# Tuning a minibinder against a bacterial acyltransferase

The surface in question lies near the N-terminus of a bacterial acyltransferase, where leucine-rich helices and neighbouring loops present a greasy patch with a tryptophan, a histidine and positively charged side chains. A 91-residue minibinder covers it.

Target sequence: MGLRAWLANDLAPLALIHPRLRRLLLNCAGAHIGKAGIMHGGTYGGSLSGLRIGDGTYINTGVSLHPTGGISIGANVALGPGVSIFTGTHDIGPATRRAVSPPHFQPVAIGDGCWLGANVVVHPGITIGPGCVIASGSIVTADCAPNGLYAGAPAVRKRELDP

Starting binder: SNEEEEIKARALLRELKEKAEKLKNSGAFKEFKKKHPHAYVVLAVLVNDTLSQDPDSDDFNDPDDFSYVFYLYGMIKSLADKYGLLPVIEN

Predicted structure:
């Protein structure tokens, strides 16, 4: 196991690691994290060099980030417990092997001020505009225009939020 | 009290910065890097974070900063003890 993967997935998630130390360890592993609160860290797949997290953002327990294709999380974002963000996928192949190699990667961007509820899943290639609220348990499969409340699987815009 | 914790935290951070400087400049720390590269990264992060703080700053007044200093002290001493580096920072 490489040093960066060990720092990110074996050490930083440990309950005894203070959130400030966890942020510093993830940055040693290649991430670009501002002054953010990172509780337990969760799982970090792939290369962390594509992970950017802005100041004031809160990452709750059990969050899973897979930033090989690039994950940009803005300032003052709240990620609820168990949120998952993926940047990698496979094309669908024949019945003998549905996940065609090699995988490909599409970036995810989450704008400033967003609140993603518990266990939200964000698909590869998604942009969530600033000021959105994504209800707990939602699966985001299409871009979200700013200042909207989104819910469901797939997530759909439920109402406008004041800026 | 918050004033009592602040006084203790500032004093402890001053002590810890001296220990961190001794460790960082030691040949033993350089050999530690070679022998235990994963543990070295953790201790080096703690040492550098300690050195980056100013115990005499008026901005050092948040109770979360005070509790973090106690955490740093425990972590650095525990790791230094485990890897035979305690004599470097206690002398």
């Amino acid at each position: 196991m490489g040093l960066r993967a060990w720092l990110a997935n074996d050490l930083a998630p440990l309950a005894l690691i203070h959130p400030r130390l966890r942020r510093l360890l993830l940055n040693c592993a290649g991430a670009h994290i501002g002054k953010a609160g990172i509780m337990h860290g969760g799982t970090y797949g792939g290369s962390l060099s594509g992970l950017r997290i802005g100041d004031g953002t809160y990452i709750n327990t059990g969050v899973s980030l897979h930033p090989t294709g690039g994950i940009s999380i803005g300032a003052n974002v709240a990620l609820g417990p168990g949120v998952s963000i993926f940047t990698g996928t496979h094309d669908i192949g024949p019945a003998t092997r549905r996940a065609v190699s090699p995988p490909h990667f599409q970036p995810v961007a989450i704008g400033d001020g967003c609140w993603l509820g518990a266990n939200v899943v964000v698909h590869p290639g998604i942009t969530i505009g600033p000021g959105c609220v994504i209800a707990s348990g939602s699966i985001v499969t299409a871009d979200c225009a700013p200042n909207g409340l989104y819910a469901g699987a797939p997530a759909v815009r439920k109402r406008e939020l004041d800026p | 009290s918050n004033e009592e914790e602040e006084i203790k935290a500032r004093a402890l951070l001053r002590e810890l910065k001296e220990k961190a400087e001794k460790l960082k400049n030691s040949g033993a720390f350089k050999e530690f890097k070679k022998k235990h590269p994963h543990a070295y990264v953790v201790l080096a992060v703690l040492v550098n974070d300690t050195l980056s703080q100013d115990p005499d700053s008026d901005d050092f007044n948040d109770p979360d900063d005070f509790s973090y200093v106690f955490y740093l002290y425990g972590m650095i001493k525990s790791l230094a003890d485990k890897y035979g580096l305690l004599p470097v920072i206690e002398n």

Every structure here is computed, and every change in binding is a prediction rather than a measurement. Each variant is built on, and compared with, the baseline, meaning the best design so far. Mutations always refer to the binder.

## V42E + Y71F

The V42E + Y71F variant, modelled with the target, is seemingly a far weaker binder, with no reliable placement. In the baseline, V42 on helix 3 rests against target W6 and L11, while Y71 on helix 4 lies across target L16, I17, H18 and L21, hydrogen bonding to the L16 and H18 backbone. Glutamate brings charge to a greasy spot and phenylalanine lacks the hydroxyl, so either could be responsible.

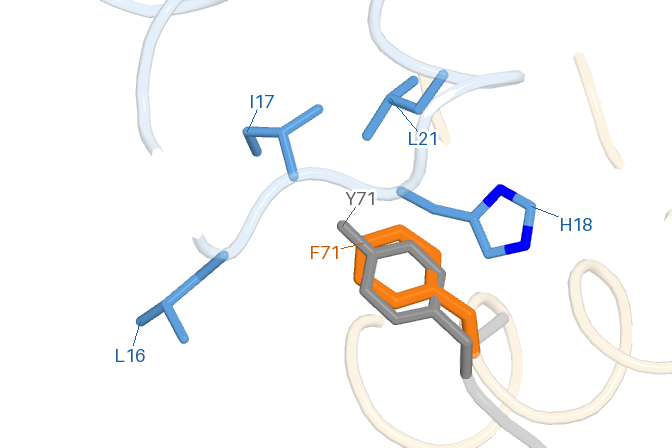
Y71F beside target L16, I17, H18 and L21, with the old side chain gray, the new one orange and target residues blue. These views use one predicted model apiece and draw its polar contacts as dashes; the discussion ignores those that don't recur across predictions.

## V45M + Y68W

Modelling suggests that V45M + Y68W costs the binder much of its affinity. V45 on helix 3 normally meets target L24, and Y68 on helix 4 leans on target H18 and R20. Both replacements are larger and may crowd the interface, though the model settles on no arrangement that could show this.

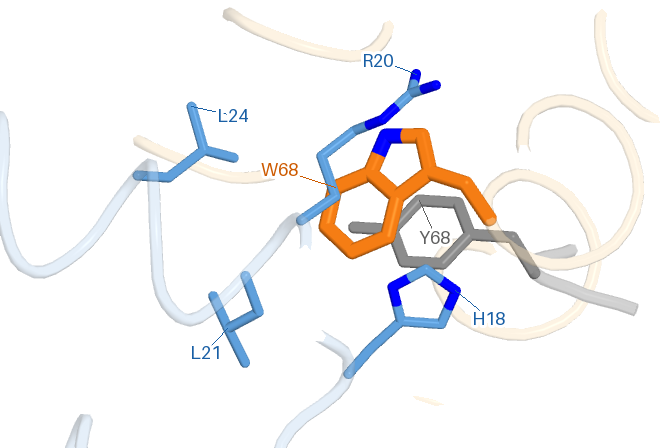
Y68W near target H18, R20, L21 and L24.

## H38Y + D49Y

When H38Y + D49Y is modelled, the complex is severely destabilized and its geometry becomes uncertain. On helix 3, H38 covers target L3 and W6, and D49 forms a salt bridge with target R20 while touching L24. Tyrosine cannot replace that charge pairing, a plausible cause of the loss.

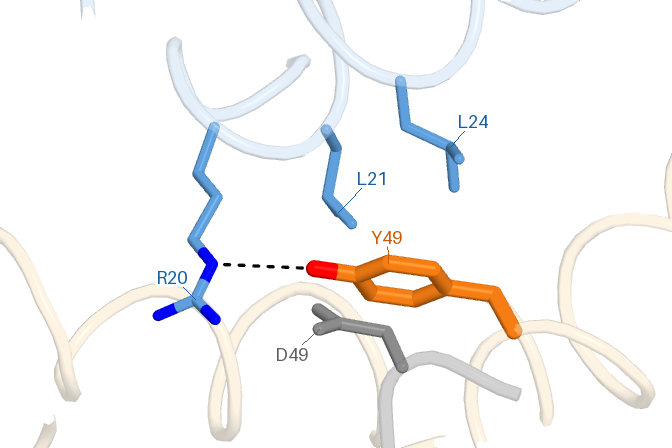
D49Y near target R20, L21 and L24.

## H38R + L46M

With H38R + L46M in place, the target is predicted to be engaged better, and this becomes the baseline. R38 keeps histidine's contacts with target L3 and W6 and adds a hydrogen bond to the backbone of target M1. M46, also on helix 3, meets target L21 as leucine does. Arginine's long stem and polar tip suit a site offering both grease and backbone, but its contribution is not isolated.

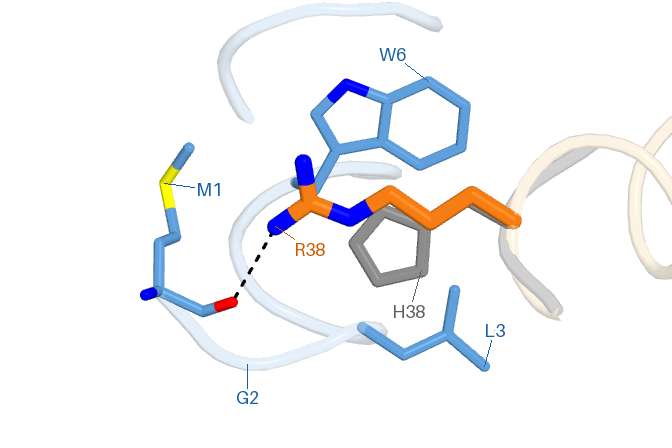
H38R beside target M1, G2, L3 and W6.

## E5I + L72Y

E5I + L72Y strengthens predicted binding, and both mutations are carried forward. Position 5 on helix 1 makes no lasting target contact before or after. Nor does L72 on helix 4, whereas Y72 grazes target R20, L21 and L24.

Elsewhere, binder V45 gains contact with target L21, and binder S67 a hydrogen bond to target H18. Binder V42 loosens from target W6, and Y71 loses its bond to the H18 backbone. The benefit may come from a small resettling of the interface.

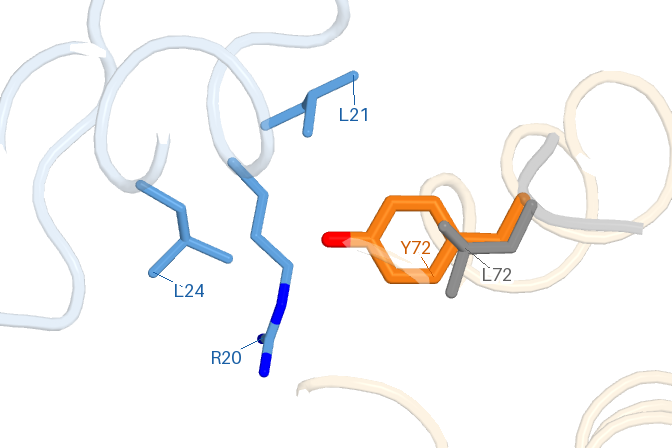
L72Y near target R20, L21 and L24.

## D64E + Y68F

The binder with D64E + Y68F should bind about as avidly as the baseline, which is retained. Loop residue D64 just brushes the target's I38, and E64 makes no persistent contact. F68 still lies against target H18 and R20, and its backbone hydrogen bonds to H18. The ring here appears to matter more than the hydroxyl.

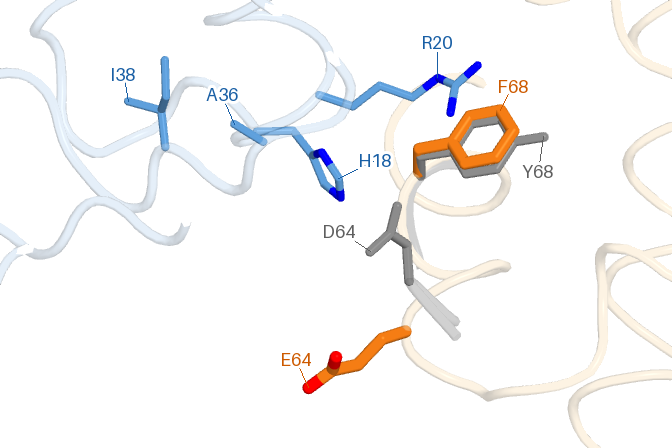
Y68F and D64E with target H18, R20, A36 and I38.

## R38N + M46K

The R38N + M46K variant looks a much weaker binder in the model, which cannot place it confidently. Asparagine may be too short to reach the target's M1 backbone as R38 does, and lysine brings a charge to where M46 meets target L21.

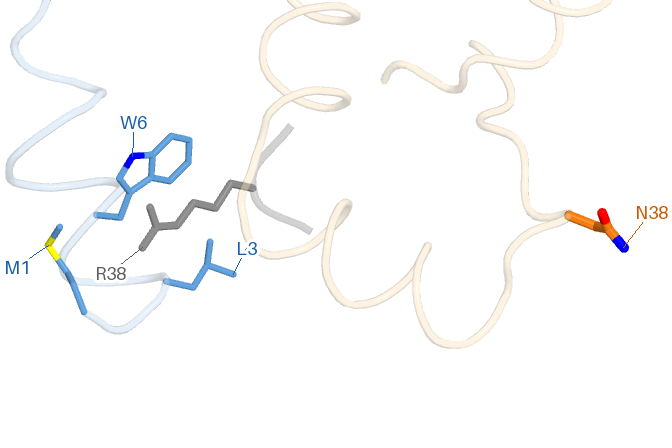
R38N, laid onto the earlier design's pose, with target M1, L3 and W6.

## R38E + Y71I

Modelling suggests a large loss of affinity upon R38E + Y71I, and no dependable complex emerges. Glutamate cannot donate R38's hydrogen bond to target M1. Isoleucine has neither Y71's broad ring, which covers target I17, H18 and L21, nor a hydroxyl for the L16 backbone.

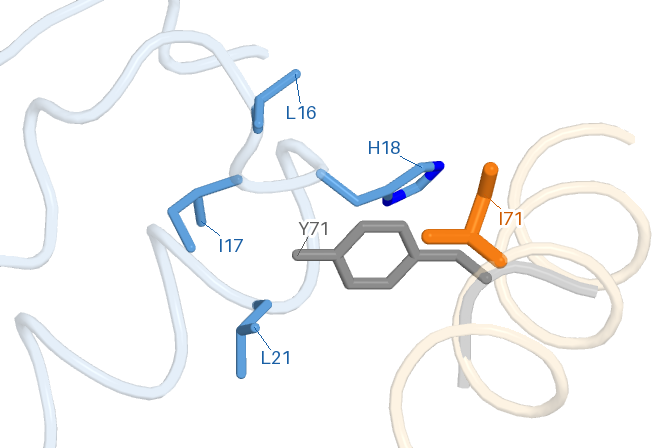
Y71I beside target L16, I17, H18 and L21.

## Y71S + Y72R

When Y71S + Y72R is modelled, the complex is greatly destabilized, leaving no trustworthy pose. Serine keeps a hydroxyl, but probably cannot reach target L16 or cover L21. Arginine at 72 could also be repelled by target R20, which Y72 skims.

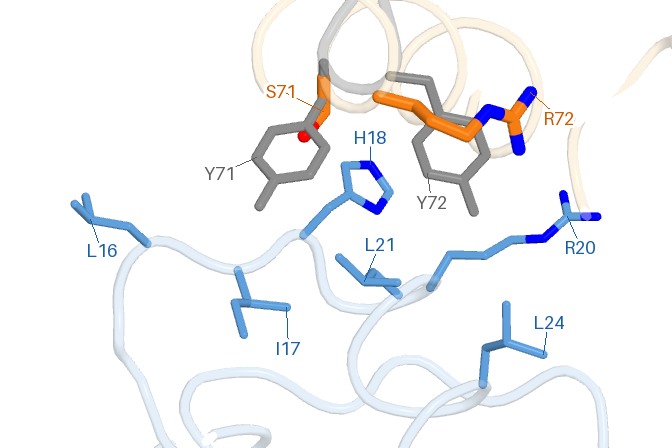
Y71S and Y72R with target L16, I17, H18, R20, L21 and L24.

## R38V + D49I

With R38V + D49I in place, the target is expected to be engaged far worse, and the binder's position is unresolved. Nonpolar side chains can form neither the hydrogen bond to target M1 nor the salt bridge to target R20. Even this greasy surface seems to need polar partners.

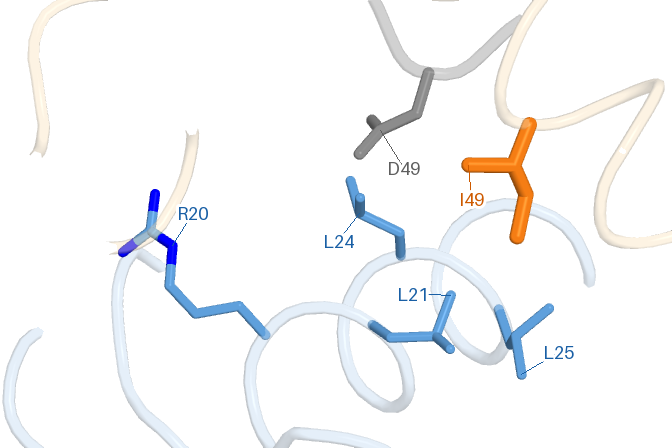
D49I near target R20, L21, L24 and L25.

## V42A + D64Y

V42A + D64Y sharply weakens predicted binding, with no convincing docked structure. V42 only lightly touches target W6, L11 and L25, and D64 the target's I38, so these contacts do not explain so large an effect. Alanine might leave a gap, or tyrosine might disturb the binder's loop.

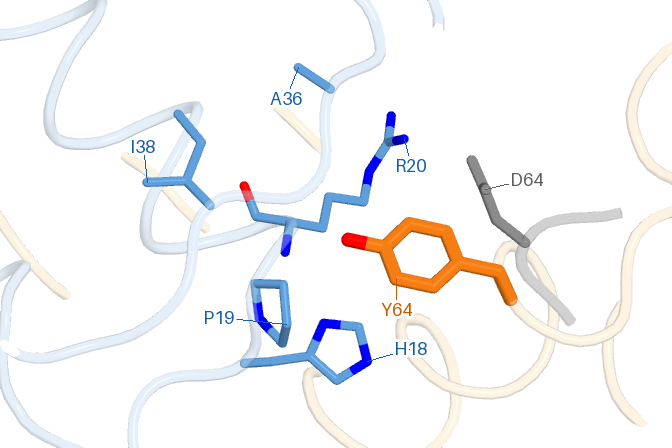
D64Y near target H18, P19, R20, A36 and I38.

## Y68N + Y72W

The binder with Y68N + Y72W should bind far less avidly, and its placement is unreliable. Asparagine removes the ring that lies against target H18 and R20, while tryptophan adds bulk beside target R20, L21 and L24. Either change could unseat helix 4.

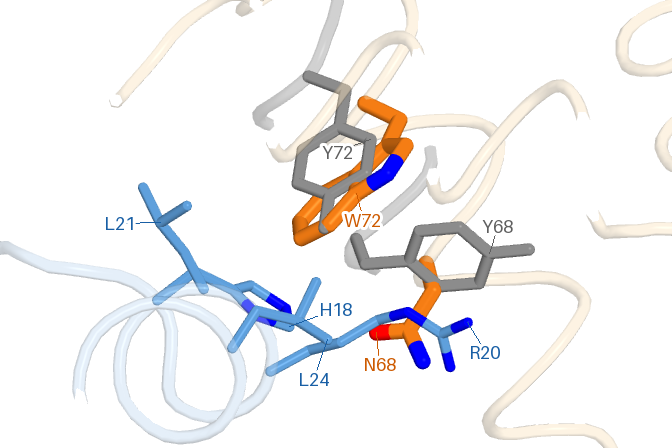
Y72W and Y68N with target H18, R20, L21 and L24.

## V41K + S67L

The V41K + S67L variant, modelled in complex, is seemingly a much weaker binder. V41 on helix 3 sits against target L3 and L7; lysine keeps L7 but trades L3 for C28, carrying a charge into nonpolar surroundings. On helix 4, L67 gives up serine's hydrogen bond to target H18 and finds no stable contact in return. Both changes plausibly hurt.

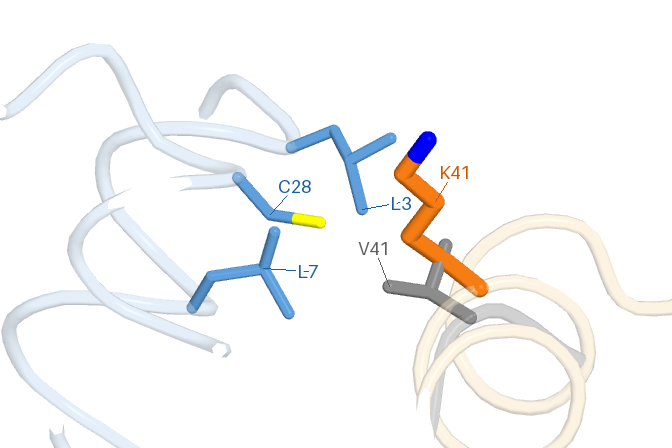
V41K beside target L3, L7 and C28.

## D49M + Y71L

Modelling suggests that affinity falls steeply upon D49M + Y71L, with no credible pose remaining. Both replacements could suit the target's leucines, but they forfeit the salt bridge to target R20 and the hydrogen bond to the target's L16 backbone.

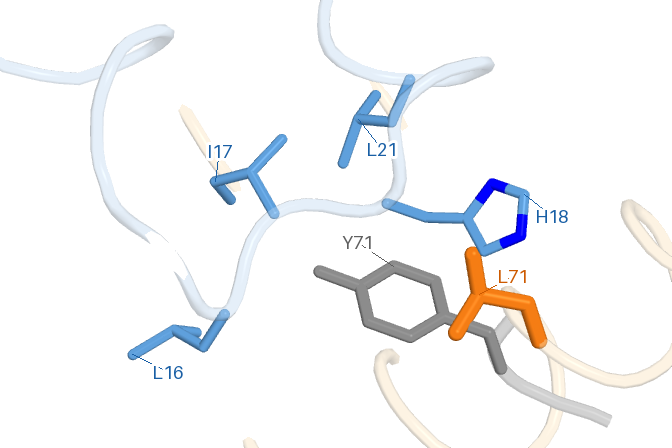
Y71L beside target L16, I17, H18 and L21.

## R38A + Y71I

When R38A + Y71I is modelled, the complex is strongly destabilized and poorly defined. Alanine removes the side chain that spans target M1 and W6, and isoleucine removes the ring over target I17, H18 and L21. Y71I fares similarly alongside R38E, which casts suspicion on it without clearing either change at 38.

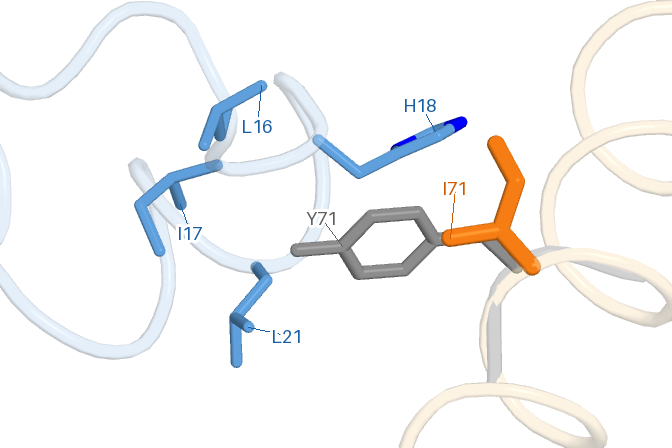
Y71I, laid onto the earlier design's pose, with target L16, I17, H18 and L21.

## R38I + V45W

With R38I + V45W in place, predicted engagement is far worse, and the model finds no firm arrangement. Isoleucine lacks arginine's polar tip for target M1, and tryptophan is probably too bulky for the space V45 occupies against target L21 and L24.

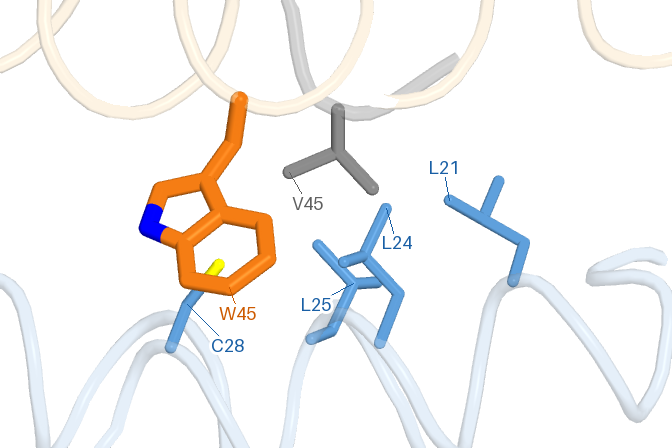
V45W near target L21, L24, L25 and C28.

## V45M + Y68F

V45M + Y68F weakens predicted binding. M45 keeps valine's contacts with target L21 and L24 and extends to L25 and C28, while F68 stays against target H18 and R20. Since Y68F is tolerated alongside D64E, methionine is the likelier cause. Touching more of the target need not mean fitting it better.

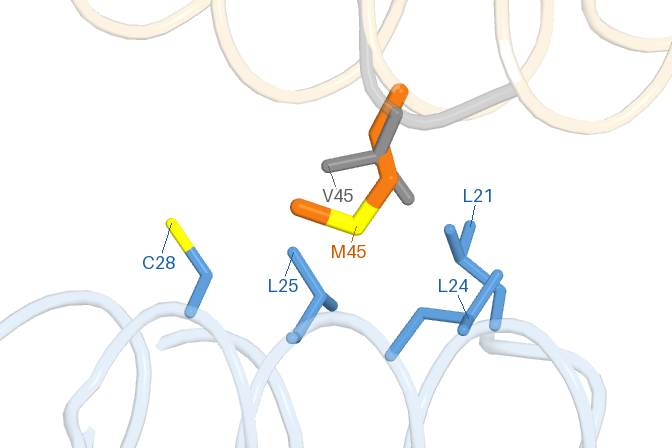
V45M beside target L21, L24, L25 and C28.

## F60L + Y73N

The binder with F60L + Y73N should bind more avidly, and it becomes the baseline. Neither loop position 60 nor position 73 on helix 4 holds a lasting target contact, before or after. However, binder D62 now lies against target R20 and forms a salt bridge with target R23. The mutations may let the loop settle closer to these arginines, though their separate roles are unknown.

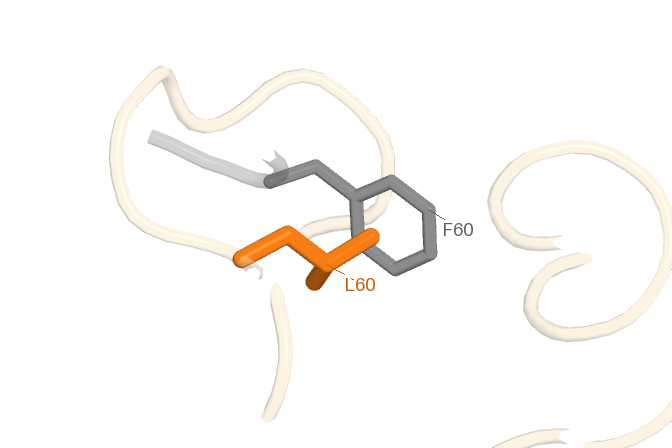
F60L, with no target residue close enough to be drawn.

## The resulting design

The best design carries E5I + H38R + L46M + F60L + L72Y + Y73N. It is predicted to bind far better than the starting binder, with a confidently modelled interface.

Final binder: SNEEIEIKARALLRELKEKAEKLKNSGAFKEFKKKHPRAYVVLAVMVNDTLSQDPDSDDLNDPDDFSYVFYYNGMIKSLADKYGLLPVIEN

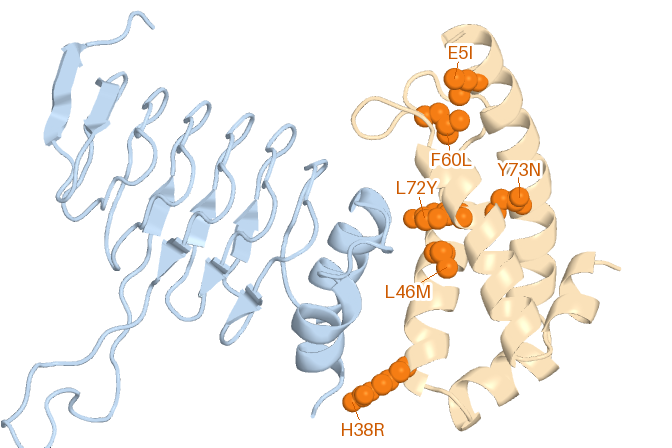
The whole final complex, with the target pale blue, the binder pale orange and side chains that differ from the start as orange spheres.

## What this target wants

The predictions favor a compact, nonpolar core on binder helix 3: V41 against target L3 and L7, V45 against L21 and L24, and methionine or leucine at 46 against L21. Valine is also worth keeping at 42.

Around this core, they favor arginine at binder position 38, covering target W6 and bonding to the M1 backbone, and acidic side chains facing the target's arginines. In the final model, binder D49 pairs with R20, and D62 with both R20 and R23. On helix 4, the preferred set is S67 bonding to target H18, tyrosine or phenylalanine at 68 against H18 and R20, and Y71 covering I17, H18 and L21 while bonding to the L16 backbone.

The predictions disfavor charge at binder positions 41, 42 and 46, extra bulk at 45, short or acidic side chains at 38, and any tested replacement of D49 or Y71. Because mutations come in pairs, these preferences are inferences. Positions with little or no direct contact also deserve attention, since changing them can accompany better predicted contacts elsewhere.